Biochemist: The target is a YlxR family protein from Clostridia: MCVACRQMKEKKELIKVTKPKEGPIQIDETGKLPGRGAYVCKNPDCVKKAKKARGFERAFKCALPEDLYEKLDEVAKDG

The starting antibody Fv is: VH: QVQLVQSGAEVKKPGSSVKVSCKASGGLFSIRIYSWVRQAPGQGLEWMGGISVQYGTENYAQKFQGRVTITADESTSTAYMELSSLRSEDTAVYYCARHASGPFGGFGALKVWGQGTLVTVSS VL: AIRMTQSPSSVSASVGDRVTITCRASQGGSDSVAWYQQKPGRAPKLLISTGSRRQSGVPSRFSGGGSGRGFTLTISSLQLEDFATYYCQQDLKDLVTFGQGTKVEIK

Predicted starting complex, target first:
Amino acid sequence: MCVACRQMKEKKELIKVTKPKEGPIQIDETGKLPGRGAYVCKNPDCVKKAKKARGFERAFKCALPEDLYEKLDEVAKDG
Amino acid sequence: QVQLVQSGAEVKKPGSSVKVSCKASGGLFSIRIYSWVRQAPGQGLEWMGGISVQYGTENYAQKFQGRVTITADESTSTAYMELSSLRSEDTAVYYCARHASGPFGGFGALKVWGQGTLVTVSS
Amino acid sequence: AIRMTQSPSSVSASVGDRVTITCRASQGGSDSVAWYQQKPGRAPKLLISTGSRRQSGVPSRFSGGGSGRGFTLTISSLQLEDFATYYCQQDLKDLVTFGQGTKVEIK
């Protein structure tokens, strides 16, 4: 489920962000990082909505690495 | 935008090794996935292996298992492929390529390609 | 290991022809098929990703289709610049496999 639009999507339509038990919250390109996952549509508009609504901060209940939303925007444009 | 620039052509003797570099421009090297693909003269594309820079995990085609080593250096945004025990049938153009951001749990298509590096193996 | 069988191996065609290339996977369950165009002396160029997603700058005459184990690339009206070799590619379980290629030649 996308943290911005709240729609259920296929894996191919989503970007995964993982909060590992140890280490930084990060984009998980392969989906292989162990930890708690949250998702946003692979769509720049959903990334912008997620940033505005603090979707990943709310999903993880913590602060994020400073440049996470900028990195997500780059990934969302890379199709 | 993103470009992949490979090291120059090489001529090698059988039994030696070759290491080809692939320098990426642009951001996000640390989360990208890179593959190496070769093409012998007049032949098709042959995937050799790839690396997930973020996870530090390599995957190799069975044919090359034990002879190929793929590495990445984040400080220079450069991927490397080393092929050992060279034979004449290893004469080929070697490409590096960056996967598009694919579905999580899988690789994306090969979106950005290097210019290719000709490796000639002859006695 | 997944094998991708591409057909035909070559086709002779004229400008304006409709050309269809097929690619069959030895094992189903992935729609992550990509199509590449390669001209002599050049690196391959990605045309289609994820079965049907046309890349930016790729003309609309190129379309991808199919699912399961059978996939197609169609060129609806062949142009002079389309004479090239085409490859399909699938990834499954972190392994990448190319088809053997289809050469599209001028008749």
């Amino acid at each position: 489920m996308c943290v911005a639009c709240r729609q259920m999507k296929e894996k191919k339509e989503l970007i995964k962000v993982t909060k590992p038990k140890e280490g930084p919250i990060q984009i998980d390109e392969t989906g292989k990082l162990p930890g708690r996952g949250a998702y946003v549509c692979k769509n720049p508009d959903c990334v912008k909505k997620a940033k505005k609504a603090r979707g990943f901060e709310r999903a993880f209940k913590c602060a994020l690495p400073e440049d996470l939303y900028e990195k997500l925007d780059e990934v969302a444009k890379d199709g | 935008q993103v470009q992949l620039v490979q090291s120059g052509a090489e001529v090698k003797k059988p039994g030696s090794s070759v290491k080809v570099s692939c320098k990426a421009s642009g951001g996000l090297f640390s989360i990208r996935i890179y593959s190496w693909v070769r093409q012998a003269p007049g032949q098709g594309l042959e995937w050799m292996g790839g690396i997930s820079v973020q996870y530090g995990t390599e995957n190799y085609a069975q044919k090359f298992q034990g002879r190929v080593t793929i590495t990445a250096d984040e400080s220079t945004s450069t991927a490397y492929m080393e092929l050992s025990s060279l034979r004449s049938e290893d004469t080929a153009v070697y490409y590096c390529a960056r996967h598009a951001s694919g579905p999580f749990g899988g690789f994306g298509a090969l979106k950005v390609w290097g210019q290719g590096t000709l490796v000639t193996v002859s006695s | 290991a997944i094998r991708m069988t591409q057909s035909p191996s070559s086709v002779s065609a004229s400008v304006g022809d409709r050309v269809t290339i097929t690619c069959r996977a030895s094992q189903g369950g992935s729609d992550s098929v990509a199509w590449y165009q390669q001209k002599p002396g050049r690196a391959p160029k990605l045309l289609i990703s994820t079965g049907s997603r046309r890349q930016s700058g790729v003309p609309s005459r190129f379309s991808g289709g199919g699912s399961g184990r059978g996939f197609t690339l169609t060129i609806s009206s062949l142009q002079l610049e389309d004479f090239a070799t085409y490859y399909c590619q699938q990834d499954l379980k972190d392994l990448v496999t190319f088809g053997q290629g289809t050469k599209v030649e001028i008749k």

Structural biologist: Every structure and effect on binding here is a computational judgment, not a measurement.

Biochemist: Numbering each chain sequentially, what happens with HC L28D, I31V, R98K and G105M?

Structural biologist: HC L28 rests against target K71 and E74, HC I31 against target I27. HC R98 pairs with target D78, and HC G105 shares a backbone hydrogen bond with target T30. The set is predicted to diminish binding sharply. No reliable pose emerges, though aspartate might be repelled by target E74.

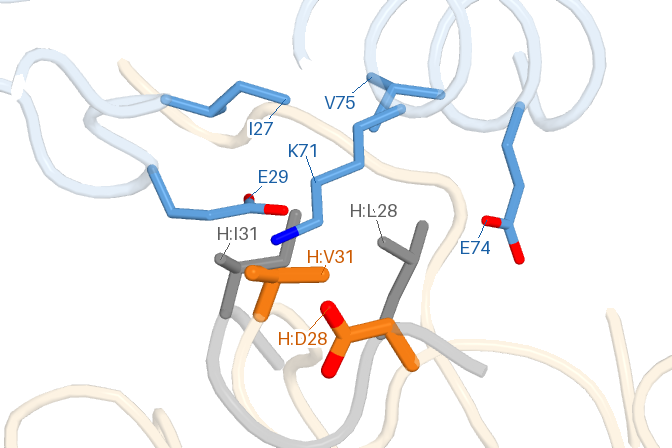
HC L28D and I31V near target I27, K71 and E74, with old side chains gray, new ones orange and target residues blue. Only one of the repeated predictions is pictured each time, with dashes for its possible hydrogen bonds; only those that persist from model to model count as bonds in the text.

Biochemist: What about HC S101L and F104W with LC S32D?

Structural biologist: HC S101 hydrogen-bonds to target E29, K42 and D78; HC F104 lies against target K11, L14, K16, G31 and Y39; LC S32 has no steady partner. This variant is predicted to bind worse. Its placement is uncertain, leaving the cause open.

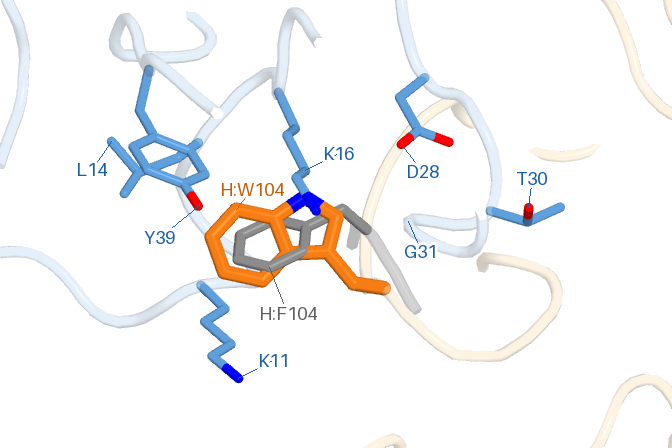
HC F104W among target K11, L14, K16 and Y39.

Biochemist: And HC L28V, R32W, P103L and G105S?

Structural biologist: HC L28 and G105 have the contacts described, HC R32 forms a salt bridge with target D78, and HC P103 touches target K12. The combination is predicted to be harmful. There is no dependable pose, but tryptophan cannot supply that bridge.

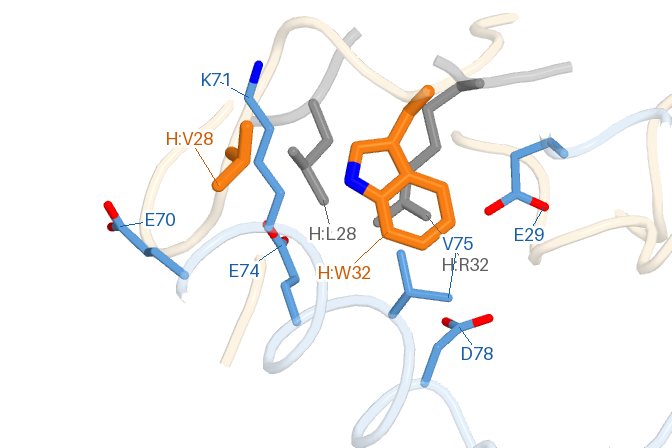
HC L28V and R32W near target K71, E74 and D78.

Biochemist: How do HC Y55L, R98D, G102H and G105R fare?

Structural biologist: HC Y55 leans on target K32 and L33, HC G102 grazes target E29 and K42, and HC R98 and G105 hold target D78 and T30. Binding is predicted to diminish. The geometry is unresolved, although an acid near target D78 could be repelled.

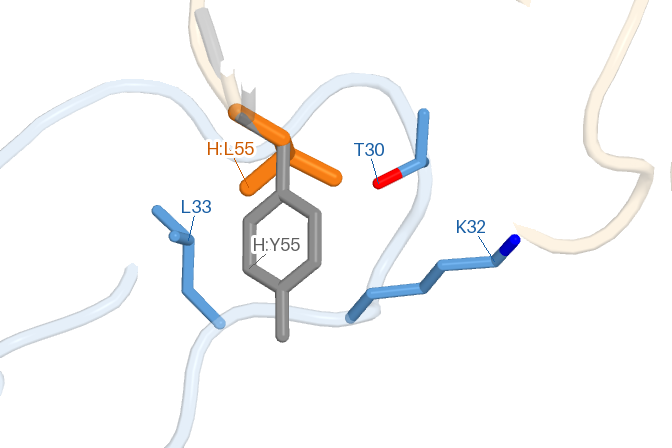
HC Y55L, overlaid on the parent's pose, beside target T30, K32 and L33.

Biochemist: What of HC S52I, A100R and G102Q?

Structural biologist: The old residues only brush the target: HC S52 at target T30, HC A100 at target D78 and G79, HC G102 at target E29 and K42. The trio is predicted to boost binding and becomes the parent. HC R100 hydrogen-bonds to the target G79 backbone, despite the like charge of target K42 nearby. The HC Q102 and F104 backbones bond to target E29, while HC I52 stays peripheral. The added bonds may explain the gain, but no replacement is isolated.

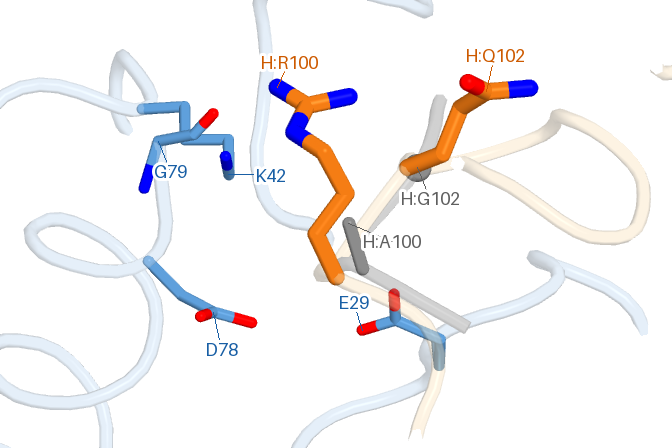
HC A100R and G102Q near target E29, K42, D78 and G79.

Biochemist: What does HC F104W do alone?

Structural biologist: The phenylalanine sits against target K11, K16, G31 and Y39. Tryptophan is predicted to be harmful. No trustworthy pose results; perhaps the larger ring fits poorly.

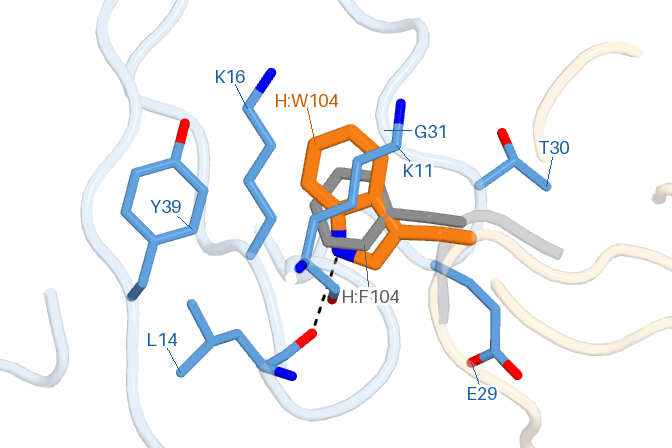
HC F104W near target K11, K16, G31 and Y39.

Biochemist: And HC R32N?

Structural biologist: That arginine bridges to target D78. The variant is predicted to bind worse. It has no well-defined pose, but short, neutral asparagine presumably forfeits the charge pairing.

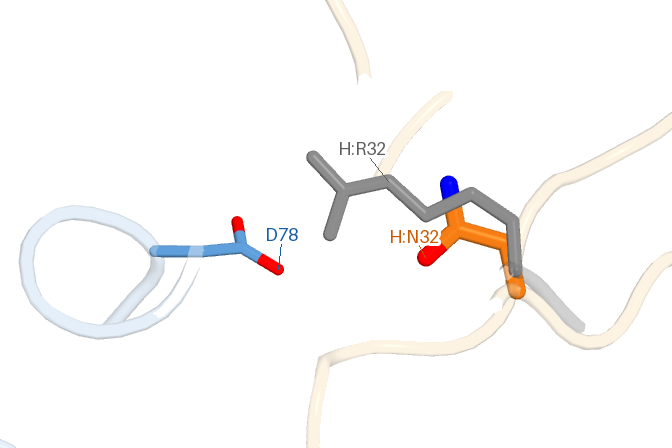
HC R32N beside target D78.

Biochemist: What follows from HC L28I, S101L and P103G with LC K93S?

Structural biologist: HC L28 touches target K71 and E74, HC S101 bonds to target E29, K42 and D78, and HC P103 meets target L14 and K42. LC K93 has no lasting contact. This set is predicted to bind better and is carried forward. The pose shifts: HC I28 adds target E70, HC L101 reaches target V75, and the HC G103 backbone bonds to target K16 and E29. LC S93 stays clear. Glycine offers flexibility and a backbone NH that proline lacks, which may help, though the credit cannot be divided.

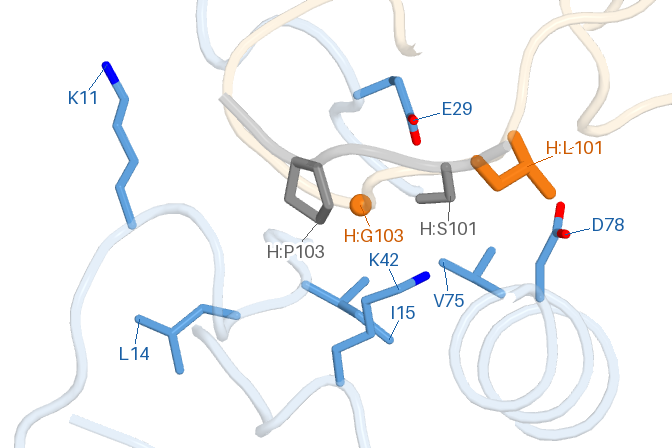
HC P103G and S101L near target L14, E29, K42, V75 and D78.

Biochemist: What about HC L101Y?

Structural biologist: The leucine nestles against target V75 and D78, its backbone bonding to target K42 and D78. Tyrosine is predicted to be helpful, giving a new parent. It contacts target I15, I27, E29, K42 and V75, and hydrogen-bonds to the backbones of target K16 and D28. The ring probably fills a largely hydrophobic pocket while its hydroxyl finds polar partners beyond leucine's reach.

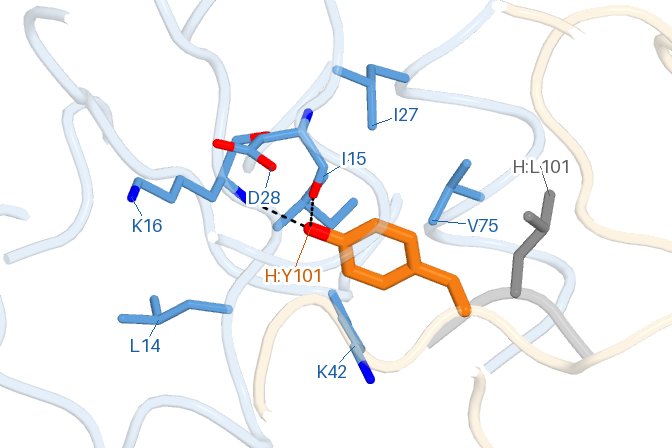
HC L101Y among target I15, K16, I27, D28, K42 and V75.

Biochemist: And HC Q102G?

Structural biologist: The glutamine only skims target K42. Removing it is predicted to diminish binding. Glycine just grazes target E29, so direct contacts explain little; the loop may become too loose.

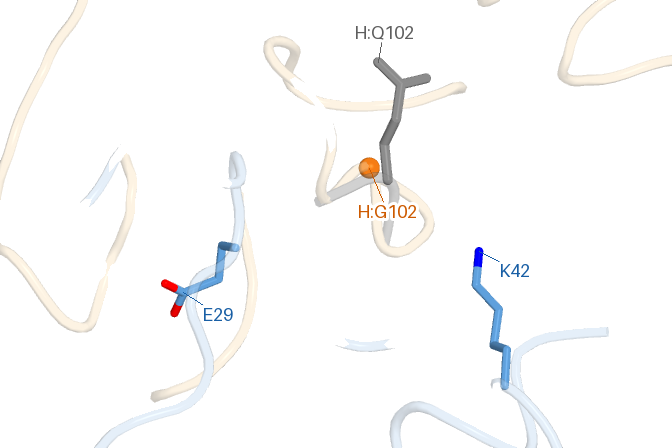
HC Q102G near target E29 and K42.

Biochemist: How about HC F104W and G108R with LC G29I?

Structural biologist: HC F104 now rests on target K11 and K12, with a backbone bond to target T30. Neither glycine holds a steady contact. The set is predicted to be very harmful. HC W104 meets target K11, K16 and Y39, and the other two remain unengaged. The result fits tryptophan's earlier showing, but replacing glycines could also strain the loops.

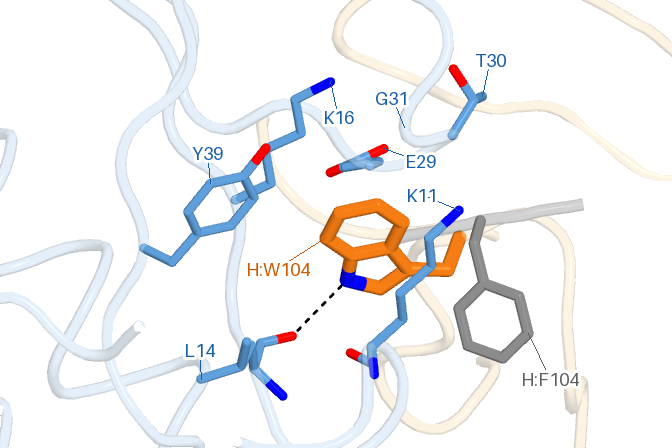
HC F104W near target K11, K16, T30 and Y39.

Biochemist: What happens with HC I31V, Q102G and G108R?

Structural biologist: HC I31 touches target K71, HC Q102 skims target K42, and HC G108 has no regular partner. The variant is predicted to bind far worse. HC V31 adds target I27 and V75, while HC G102 and R108 make only glancing contact. HC G103 and F104 lose backbone bonds to target E29 and T30, suggesting a disturbed loop.

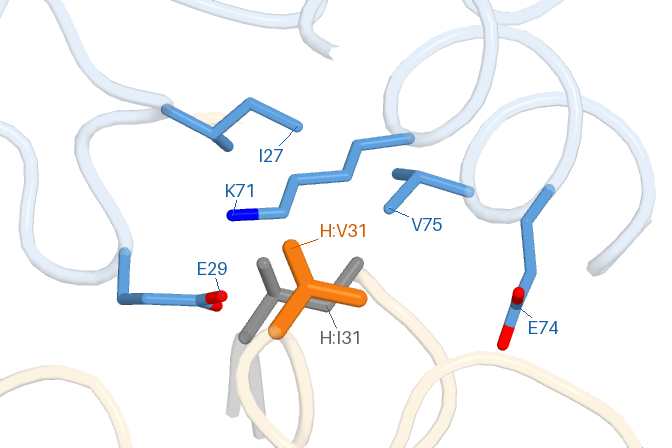
HC I31V near target I27, K71 and V75.

Biochemist: And HC I31Y, R32K, Q54Y and F104E?

Structural biologist: HC I31 meets target K71, HC R32 bridges target E74 and D78, HC Q54 bonds to target Q26, I27 and E29, and HC F104 covers target K11 and K12. Together these replacements are predicted to diminish binding greatly. No convincing pose appears; disturbing several anchors at once may be responsible.

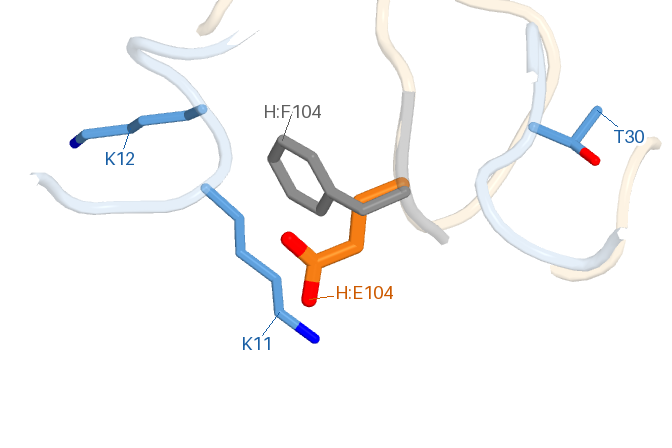
HC F104E near target K11, K12 and T30.

Biochemist: What does HC K111R do?

Structural biologist: The lysine hydrogen-bonds to the target D78 backbone. Arginine is predicted to be harmless, with no clear gain, so the parent keeps lysine. It forms a salt bridge with target D78, perhaps redundant because HC R32 and R98 already pair there.

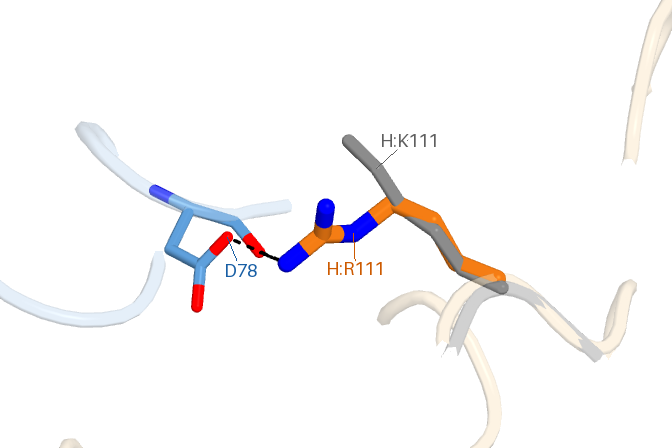
HC K111R beside target D78.

Biochemist: What about HC Y101L and F104W with LC G29I?

Structural biologist: HC Y101 fills its pocket, HC F104 lies on target K11 and K12, and LC G29 has no stable contact. This is predicted to bind much worse. HC L101 loses target I15 and I27 and the bonds to target K16 and D28, a likely cost. HC W104 touches target K11, L14, K16 and Y39; LC I29 stays uninvolved.

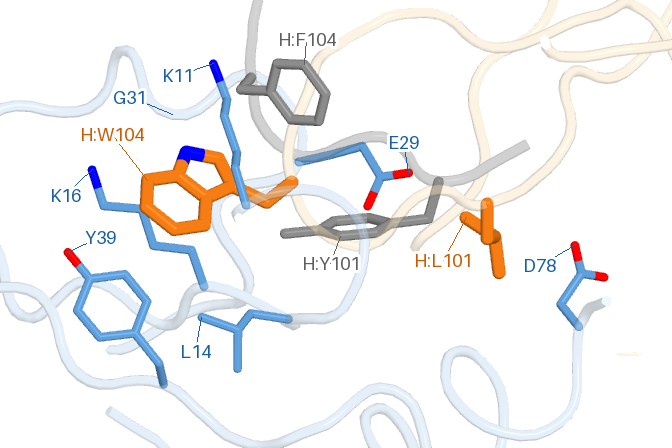
HC Y101L and F104W near target K11, L14, K16, Y39 and D78.

Biochemist: And HC Y101L, Q102G and F104W?

Structural biologist: The tyrosine and phenylalanine sit as just described, and HC Q102 skims target K42. The combination is predicted to be strongly harmful. HC L101 keeps only target E29, K42 and V75, HC G102 grazes target E29, and HC W104 meets target K11, K16 and Y39. Each of these residues is also disfavored in a single-replacement comparison, so their costs plausibly accumulate.

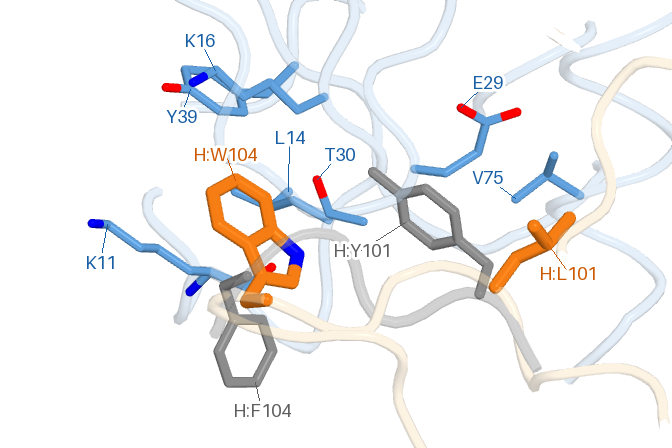
HC Y101L and F104W near target K11, K16, E29, Y39 and V75.

Biochemist: Which design comes out best?

Structural biologist: The one from round nine, carrying HC L28I, S52I, A100R, S101Y, G102Q and P103G with LC K93S. It is predicted to bind far better than the start, with moderate confidence in the interface: VH: QVQLVQSGAEVKKPGSSVKVSCKASGGIFSIRIYSWVRQAPGQGLEWMGGIIVQYGTENYAQKFQGRVTITADESTSTAYMELSSLRSEDTAVYYCARHRYQGFGGFGALKVWGQGTLVTVSS VL: AIRMTQSPSSVSASVGDRVTITCRASQGGSDSVAWYQQKPGRAPKLLISTGSRRQSGVPSRFSGGGSGRGFTLTISSLQLEDFATYYCQQDLSDLVTFGQGTKVEIK

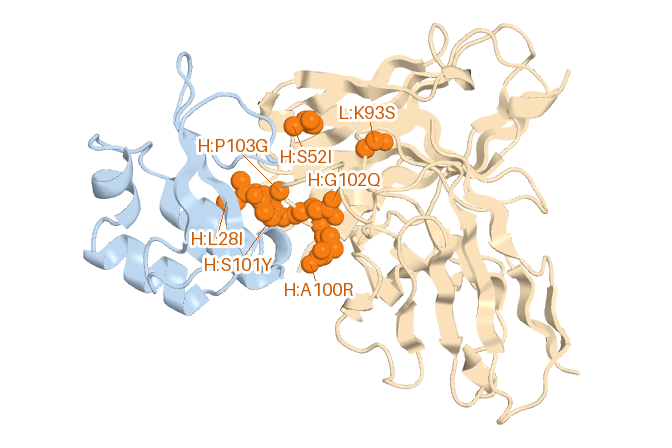
The final complex, target pale blue and binder pale orange, with changed side chains as orange spheres.

Biochemist: What does this target want from a binder?

Structural biologist: The predictions favor tyrosine at HC 101, reaching target I15, I27 and V75 and bonding to nearby backbone. They favor arginine at HC 32 against target E74 and D78, phenylalanine at HC 104 by target K11 and K12, and glutamine over glycine at HC 102.

Less directly, they support isoleucine at HC 28 along the target E70 to E74 helix, glycine at HC 103 for backbone pairing, and arginine at HC 100 by target G79. HC Q54, Y55 and R98 and LC D94, which bridges target K32, complete the main modelled contacts.

They argue against tryptophan at HC 104, shrinking HC Y101 to leucine, and removing the charge at HC 32. A further salt bridge to target D78 brings no predicted gain.